User: What is the target, and where does the binder sit on it?

Model: It is an MftR C-terminal domain-containing protein from Mycolicibacterium. The site is mostly helical, with a nonpolar patch bordered by charged side chains. All structures and binding changes here are computed predictions rather than observations.

User: Here is the target: MEPVLALSVQRFLKLASEWPAELSLAEHMAVYTAAHPLTDQELADEISALRIATLSVSEPALRTAYLMVHDEMERGFIPVLAARLRLPEDDLTVRLSAAAVTAAFRVVDEDVGRRAILEKEKVTQQEALALVDRAIRDATNGRLGGPVPS

And the starting 80-residue minibinder: MDPFEELEEFAEEFGFPVDTENLTIETLLDVLRKFNEKMRELLEEAEGDDEKEIEIERKMRAFAYVFFDVLAELLREEAQ

Folding the sequences together gives this model.
Amino acid sequence: MEPVLALSVQRFLKLASEWPAELSLAEHMAVYTAAHPLTDQELADEISALRIATLSVSEPALRTAYLMVHDEMERGFIPVLAARLRLPEDDLTVRLSAAAVTAAFRVVDEDVGRRAILEKEKVTQQEALALVDRAIRDATNGRLGGPVPS
Amino acid sequence: MDPFEELEEFAEEFGFPVDTENLTIETLLDVLRKFNEKMRELLEEAEGDDEKEIEIERKMRAFAYVFFDVLAELLREEAQ
């Protein structure tokens, strides 16, 4: 049985592997999550991941391990981006895009975690996806924020 | 596999105590601090030996997944 965070990485990479050419990543995530609602266990896992992200901001010992998991996600995303952009996996653009997407998810998770867990605010999935979409568009100069260029 | 059992295996391998039956988030963080200190020591001893450094990094990554599984379970129990 896979660890909870490894399963979250694998869940993201599966979603990414099904990413259609006509959608931005954020659009795909919105459609995918609407079509595949989380089970109670999956929801509990996502809430636990959000609490872990929040805790990692204030615990230096945890921060290192947390970032190692995100490094694994980034490396796994590279083949998906290389195929989508029609570039080699070692291309700087591919590597920068993978880093930008992963960092956007991490920072949004940390912000949502602080707001929802520590400050008891309601943060909707739609709001979180909009933050990710904007961060990805800004970091990739729009390259991943829309349909695949021809 | 049971992540508490896997944590005990790491504790035995690297020689730090863990009481998985009375584990709290605070004591689990202590385990992580001891593991990180041990890994830092091993990396210093392995300086210049690429094969040893790679193996130590593998252990750190494996531990991170086990640690987060245990942490996630403790957080679920706290929410109940």

How do they meet?

Model: Through the binder's second and third helices. Its Phe68 lies among target Ile52, Leu62, Tyr66 and Val69, while its Arg33, Arg76 and Glu78 form salt bridges with target Glu59, Asp45 and Arg51, respectively.

User: Each variant makes swaps in the working design, the best binder so far. Take aspartate 69 to serine with alanine 72 to isoleucine. Asp69 touches target Pro3 and hydrogen-bonds to the backbone of target Val4, which Ala72 also touches.

Model: The pair is expected to reduce affinity, so the start stays. No reliable pose emerges. A lost hydrogen bond or crowding by isoleucine could be responsible.

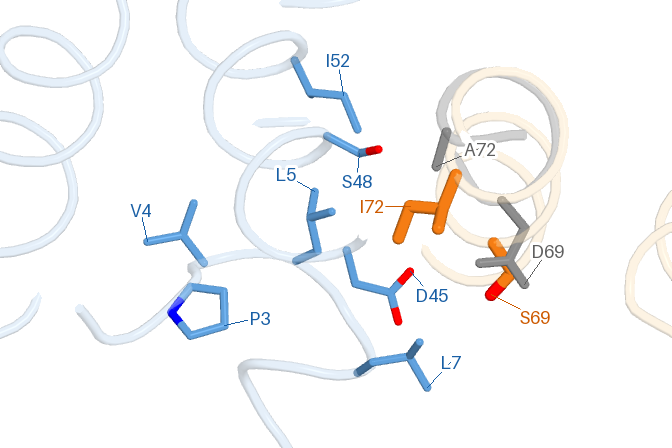
Aspartate 69 to serine and alanine 72 to isoleucine near target Pro3, Val4 and Ser48, with old side chains gray, new ones orange and target residues blue. In every panel, a dashed line is a polar contact in that particular model; some don't hold up in repeat predictions, and the text doesn't count them.

User: What about just alanine 72 to threonine, at that contact with target Val4?

Model: Predicted affinity falls, and the swap is dropped. The binder's placement is uncertain; perhaps a branched side chain fits poorly in this arrangement.

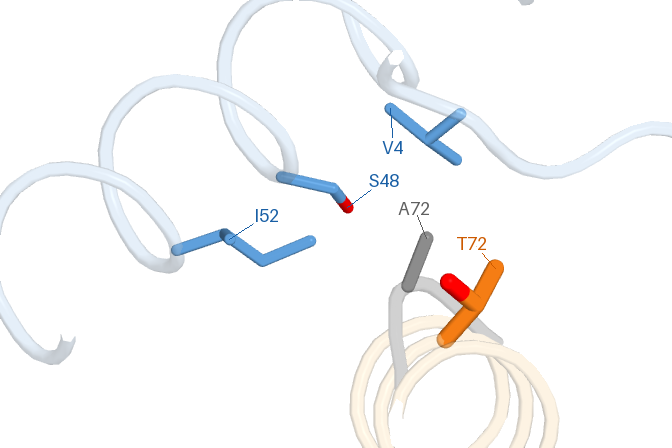
Alanine 72 to threonine beside target Val4, Ser48 and Ile52.

User: And aspartate 50 to glycine? This third-helix residue has no lasting contact with the target.

Model: Affinity is expected to stay about the same. Glycine makes no steady contact either, which probably explains the indifference. Asp50 remains.

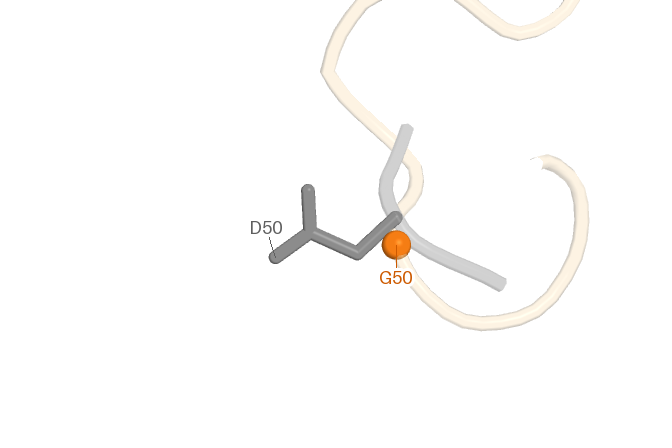
Aspartate 50 to glycine, with no target residue near enough to show.

User: Suppose asparagine 36 to phenylalanine accompanies alanine 72 to threonine. Asn36, in the second helix, hydrogen-bonds to the backbone of target Ala61, and Ala72 meets target Val4.

Model: Together they are expected to enhance affinity, and both enter the working design. Phe36 lies against target Ala61, Thr64, Ala65 and Met68, while Thr72 grazes target Asp45, Ser48 and Ile52.

Other contacts shift. Binder Arg61 gains a salt bridge to target Glu72, and binder Leu75 reaches target Ser48 and Ile52, but binder Tyr65 and Asp69 lose their hydrogen bonds. Since threonine alone was unfavorable, the ring covering a largely nonpolar surface is the likelier source of the gain, though the swaps may cooperate.

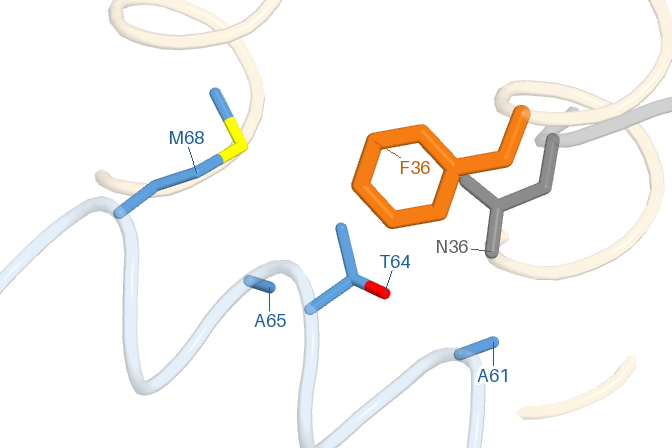
Asparagine 36 to phenylalanine among target Ala61, Thr64, Ala65 and Met68.

User: How about leucine 29 to isoleucine with methionine 60 to glycine? Leu29 brushes target Glu59 and Leu62, and Met60 rests on target Met68.

Model: That is expected to reduce affinity, so neither is kept. Ile29 presses against target Glu59 and binder Leu32 gains target Ala65, but Gly60 hardly reaches target Met68. Glycine may sacrifice both packing and helix stability, although its share of the loss is unknown.

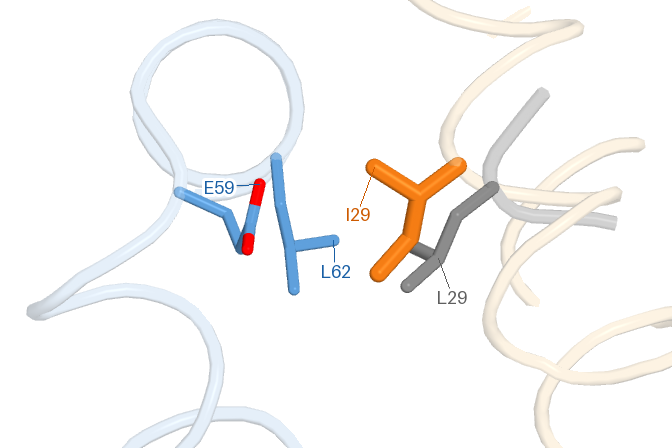
Leucine 29 to isoleucine beside target Glu59 and Leu62.

User: What does phenylalanine 36 to lysine do? The ring covers target Ala61, Thr64, Ala65 and Met68.

Model: A large drop in affinity is predicted, with no dependable pose. A charged, flexible chain probably makes a poor cover for this patch. Phe36 stays.

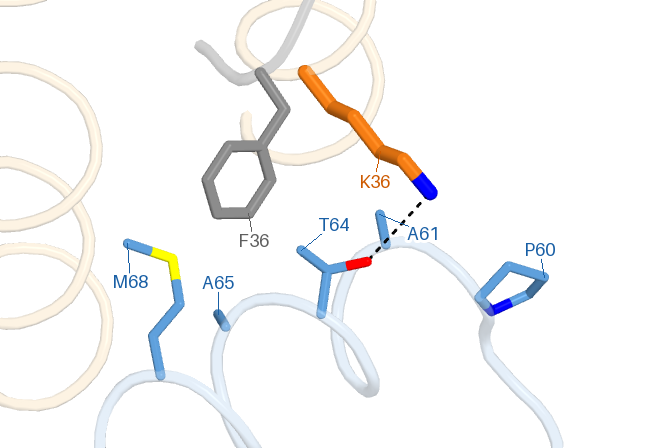
Phenylalanine 36 to lysine near target Ala61, Thr64, Ala65 and Met68.

User: And leucine 71 to glutamine, where the third helix leans on target Ile52?

Model: This is expected to reduce affinity sharply, and Leu71 is retained. The complex cannot be modelled with confidence. Burying an amide against a hydrocarbon side chain likely costs hydrogen bonds to water without replacing them.

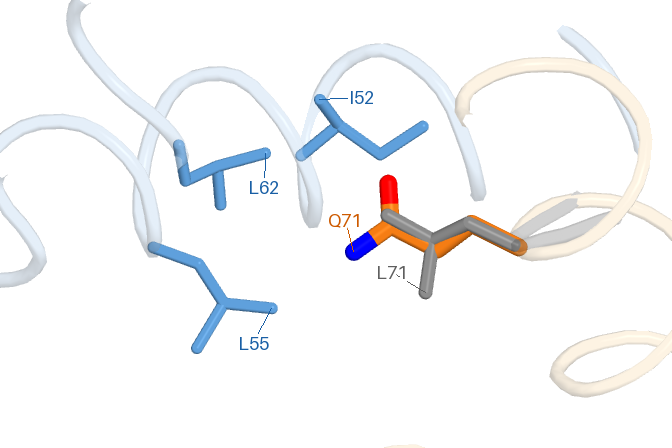
Leucine 71 to glutamine, overlaid on the earlier pose, near target Ile52, Leu55 and Leu62.

User: Consider phenylalanine 68 to glutamine. That ring nestles among target Ile52, Leu62, Ala65, Tyr66 and Val69.

Model: Predicted affinity plunges, so the swap is discarded. No trustworthy pose remains to inspect, but glutamine is smaller and polar, and presumably cannot fill this hydrophobic pocket.

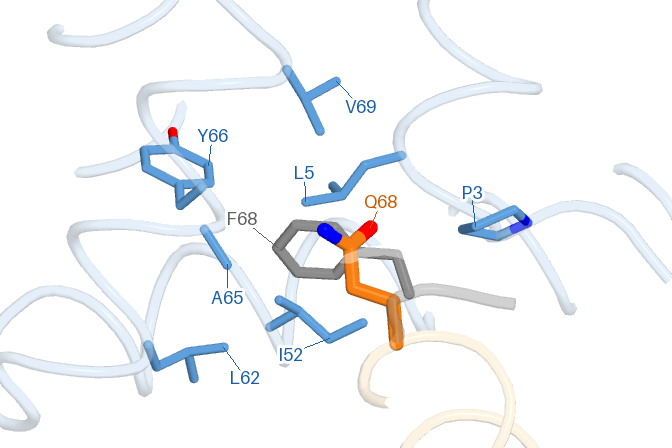
Phenylalanine 68 to glutamine among target Ile52, Leu62, Tyr66 and Val69.

User: What about phenylalanine 36 to methionine plus phenylalanine 67 to tyrosine? The first covers the patch around target Ala65, and the second touches target Leu62.

Model: The combination is expected to reduce affinity greatly and is set aside. Its docking is unresolved. Methionine may lack the ring's broad face, or tyrosine's hydroxyl may intrude; this variant cannot tell which.

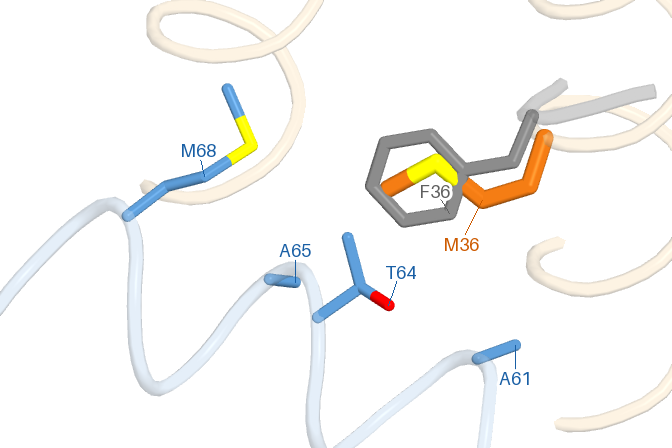
Phenylalanine 36 to methionine beside target Ala61, Thr64, Ala65 and Met68.

User: Take leucine 32 to isoleucine and phenylalanine 68 to tyrosine. Leu32 meets target Ala61 and Leu62, and Phe68 occupies the neighboring pocket.

Model: Weaker binding is predicted, and the working design stands. Without a firm pose, the cause is conjecture: the pocket may not welcome a hydroxyl, or isoleucine's branching may disturb the second helix's packing.

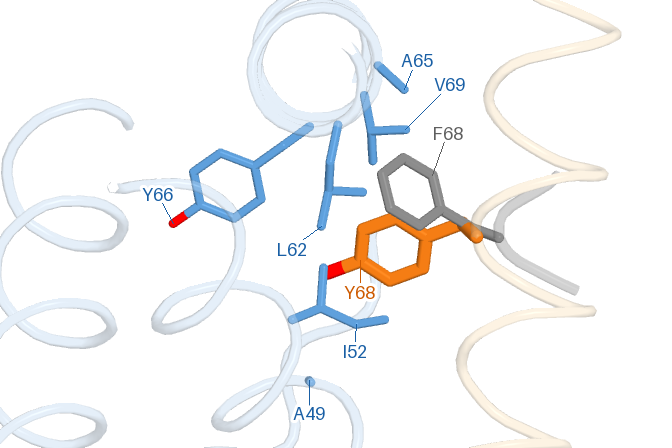
Phenylalanine 68 to tyrosine among target Ile52, Leu62, Tyr66 and Val69.

User: How does tyrosine 65 to tryptophan fare with arginine 76 to phenylalanine? Tyr65 lies against target Val69 and Glu72, and Arg76 pairs with target Asp45.

Model: They are expected to reduce affinity, so both are left behind. The placement is doubtful. Phenylalanine cannot form the salt bridge, and tryptophan may be too bulky, but either could account for the result.

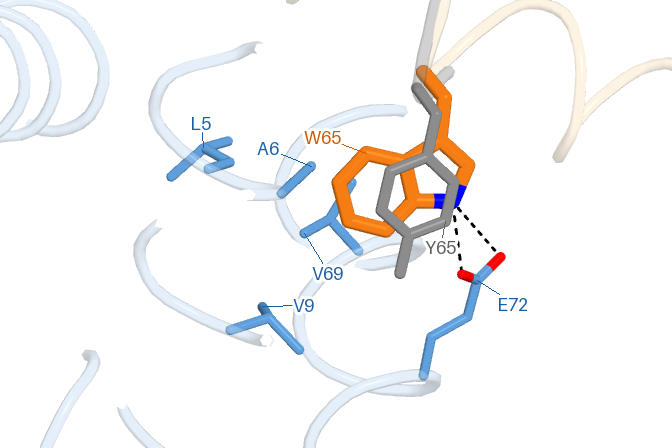
Tyrosine 65 to tryptophan near target Leu5, Val69 and Glu72.

User: And arginine 76 to lysine, at that salt bridge with target Asp45?

Model: This swap is expected to enhance affinity and joins the working design. Lys76 keeps the bridge and adds packing against target Ala44. Binder Leu29 settles onto target Leu62, while binder Ala64 loosens from target Ala65. Lysine's slimmer tip may fit this edge better while supplying the same charge.

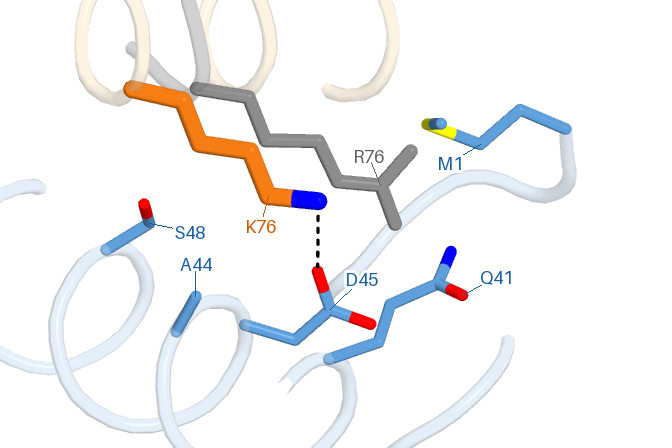
Arginine 76 to lysine near target Gln41, Ala44 and Asp45.

User: What about leucine 75 to lysine? Leu75 contacts target Ser48, Arg51 and Ile52, and its backbone hydrogen-bonds to that arginine.

Model: Affinity is predicted to fall steeply, with no credible pose, so Leu75 stays. Lysine would put a positive charge beside target Arg51 and probably cover target Ile52 less well.

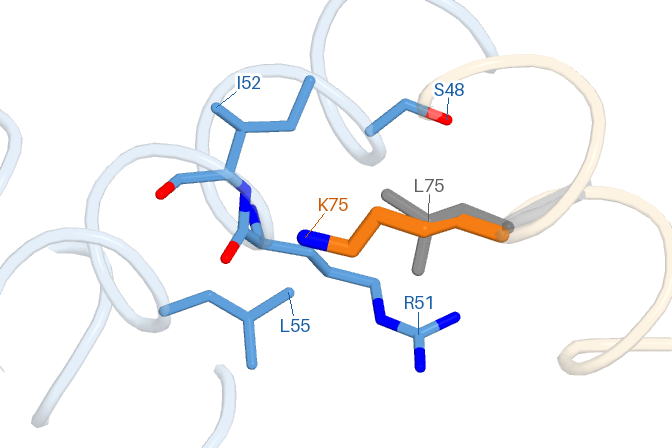
Leucine 75 to lysine, superimposed on the earlier pose, beside target Ser48, Arg51 and Ile52.

User: Suppose phenylalanine 68 to serine comes with threonine 72 to tyrosine. Phe68 fills its pocket, and Thr72 now touches target Val4 and Ser48.

Model: That is expected to reduce affinity severely, and neither carries forward. No clear binding arrangement appears. Serine would leave the pocket largely empty, consistent with the glutamine result, and tyrosine could add crowding.

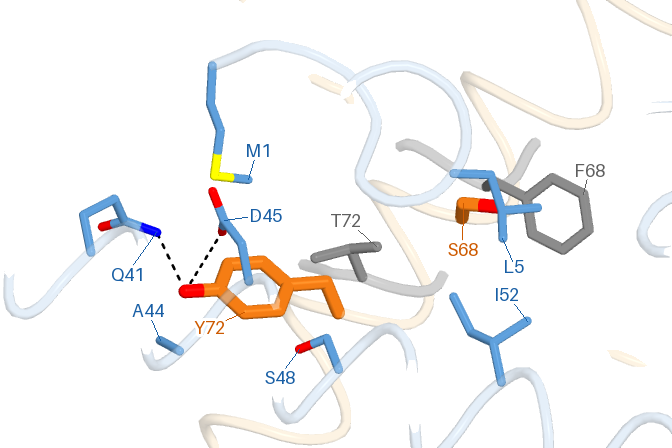
Phenylalanine 68 to serine and threonine 72 to tyrosine near target Leu5, Ser48 and Ile52.

User: And lysine 76 to leucine? The lysine touches target Ala44 and pairs with target Asp45.

Model: Lower affinity is expected, so Lys76 remains. Leucine preserves the contact with target Ala44 but loses the salt bridge, suggesting that the charge matters here beyond packing alone.

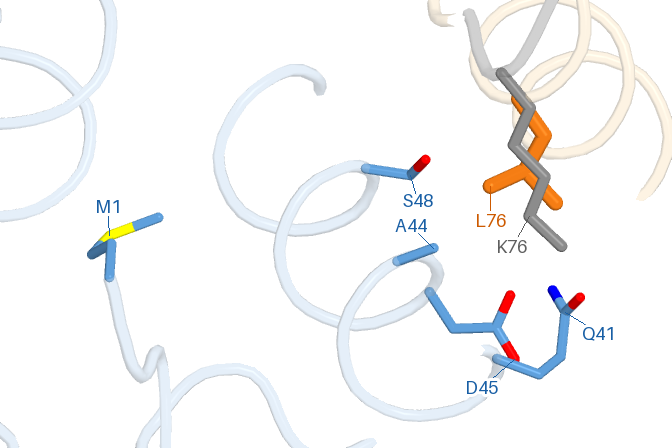
Lysine 76 to leucine near target Ala44 and Asp45.

User: How about arginine 61 to lysine with alanine 64 to valine? Arg61 rests on target Met68, and Ala64 only skims target Ala65.

Model: The pair is expected to enhance affinity, and both pass into the working design. Lys61 lies along target Glu72 and forms a salt bridge with it, though the like charge of target Arg75 is close. Val64 packs against target Ala65 and Met68. Better charge pairing and a filled gap are both plausible, and the credit cannot be divided.

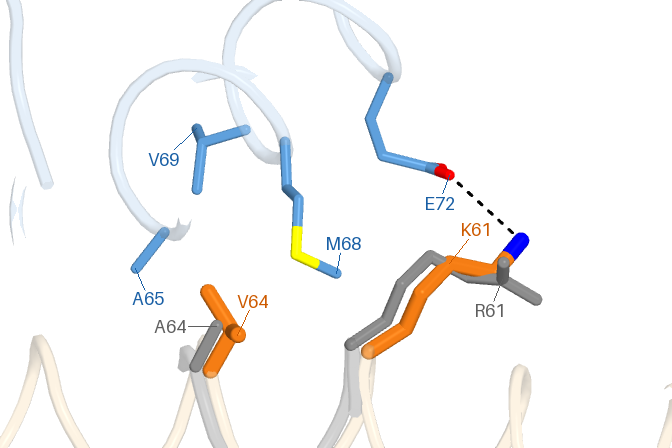
Arginine 61 to lysine and alanine 64 to valine near target Ala65, Met68 and Glu72.

User: Consider phenylalanine 67 to tyrosine with leucine 75 to phenylalanine. Phe67 touches target Leu62, and Leu75 meets target Ser48, Arg51 and Ile52.

Model: Predicted affinity is essentially unchanged, and the swaps are not adopted. Tyr67 barely reaches target Leu62. Phe75 keeps leucine's neighbors but lacks its backbone hydrogen bond, and binder Leu29 gains target Leu55. Small gains and losses may cancel. Tyr67 being tolerated here hints that methionine caused the earlier paired loss, though the surrounding sequence differs.

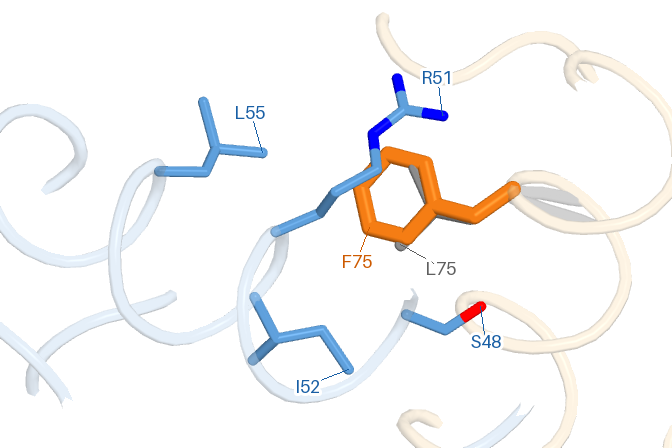
Leucine 75 to phenylalanine beside target Ser48, Arg51 and Ile52.

User: What about leucine 71 to glutamate plus threonine 72 to alanine? They contact target Ile52 and Ser48, respectively.

Model: These are expected to reduce affinity markedly, so both are declined. The pose is unreliable. A charge against target Ile52 is the likelier problem, given the loss with glutamine there, but removing threonine may contribute.

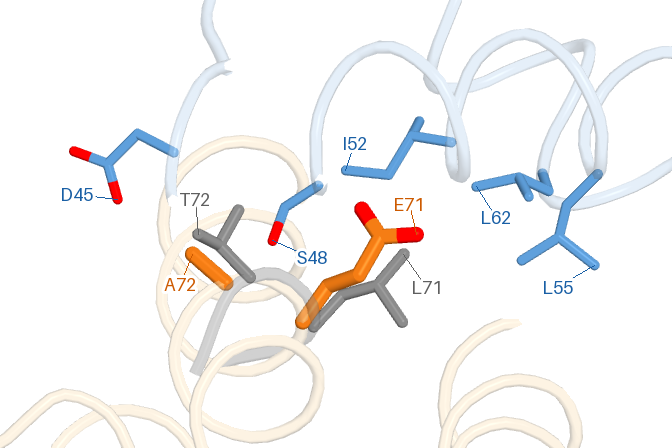
Leucine 71 to glutamate and threonine 72 to alanine, placed on the earlier pose, near target Ser48, Ile52 and Leu62.

User: Which design comes out best overall?

Model: The one carrying Phe36, Lys61, Val64, Thr72 and Lys76. It is expected to bind far more strongly than the start, and its interface is modelled with confidence.

Its sequence is: MDPFEELEEFAEEFGFPVDTENLTIETLLDVLRKFFEKMRELLEEAEGDDEKEIEIERKMKAFVYVFFDVLTELLKEEAQ

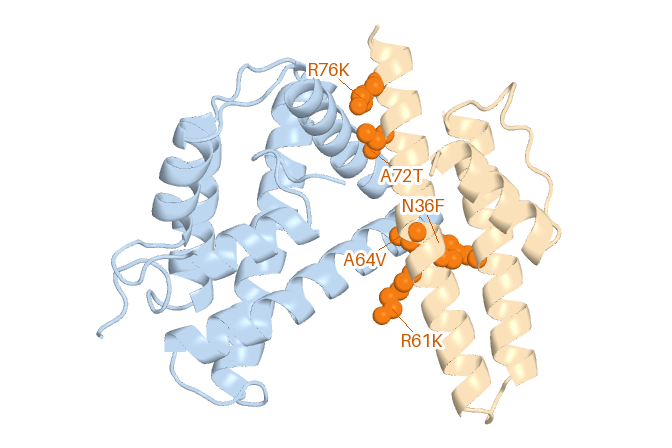
The whole final complex, with the target pale blue, the binder pale orange and side chains that differ from the start as orange spheres.

User: So what does this target want from a binder?

Model: The predictions favor a hydrophobic center: binder Phe68 in the pocket formed by target Ile52, Leu62, Tyr66 and Val69, binder Leu71 against target Ile52, and binder Phe36 across target Ala61, Thr64, Ala65 and Met68. Binder position 75 suits leucine and seems to accept phenylalanine. Binder Val64 and Thr72 fit modestly sized spaces, but each helped only as part of a pair.

Around the rim, they favor complementary charges: binder Lys76 facing target Asp45 and, less certainly, binder Lys61 facing target Glu72. The salt bridges from binder Arg33 to target Glu59 and binder Glu78 to target Arg51 persist, though no swap probes them.

They weigh against polar or charged side chains at binder positions 68 and 71, lysine at 36 or 75, and giving up the positive charge at 76.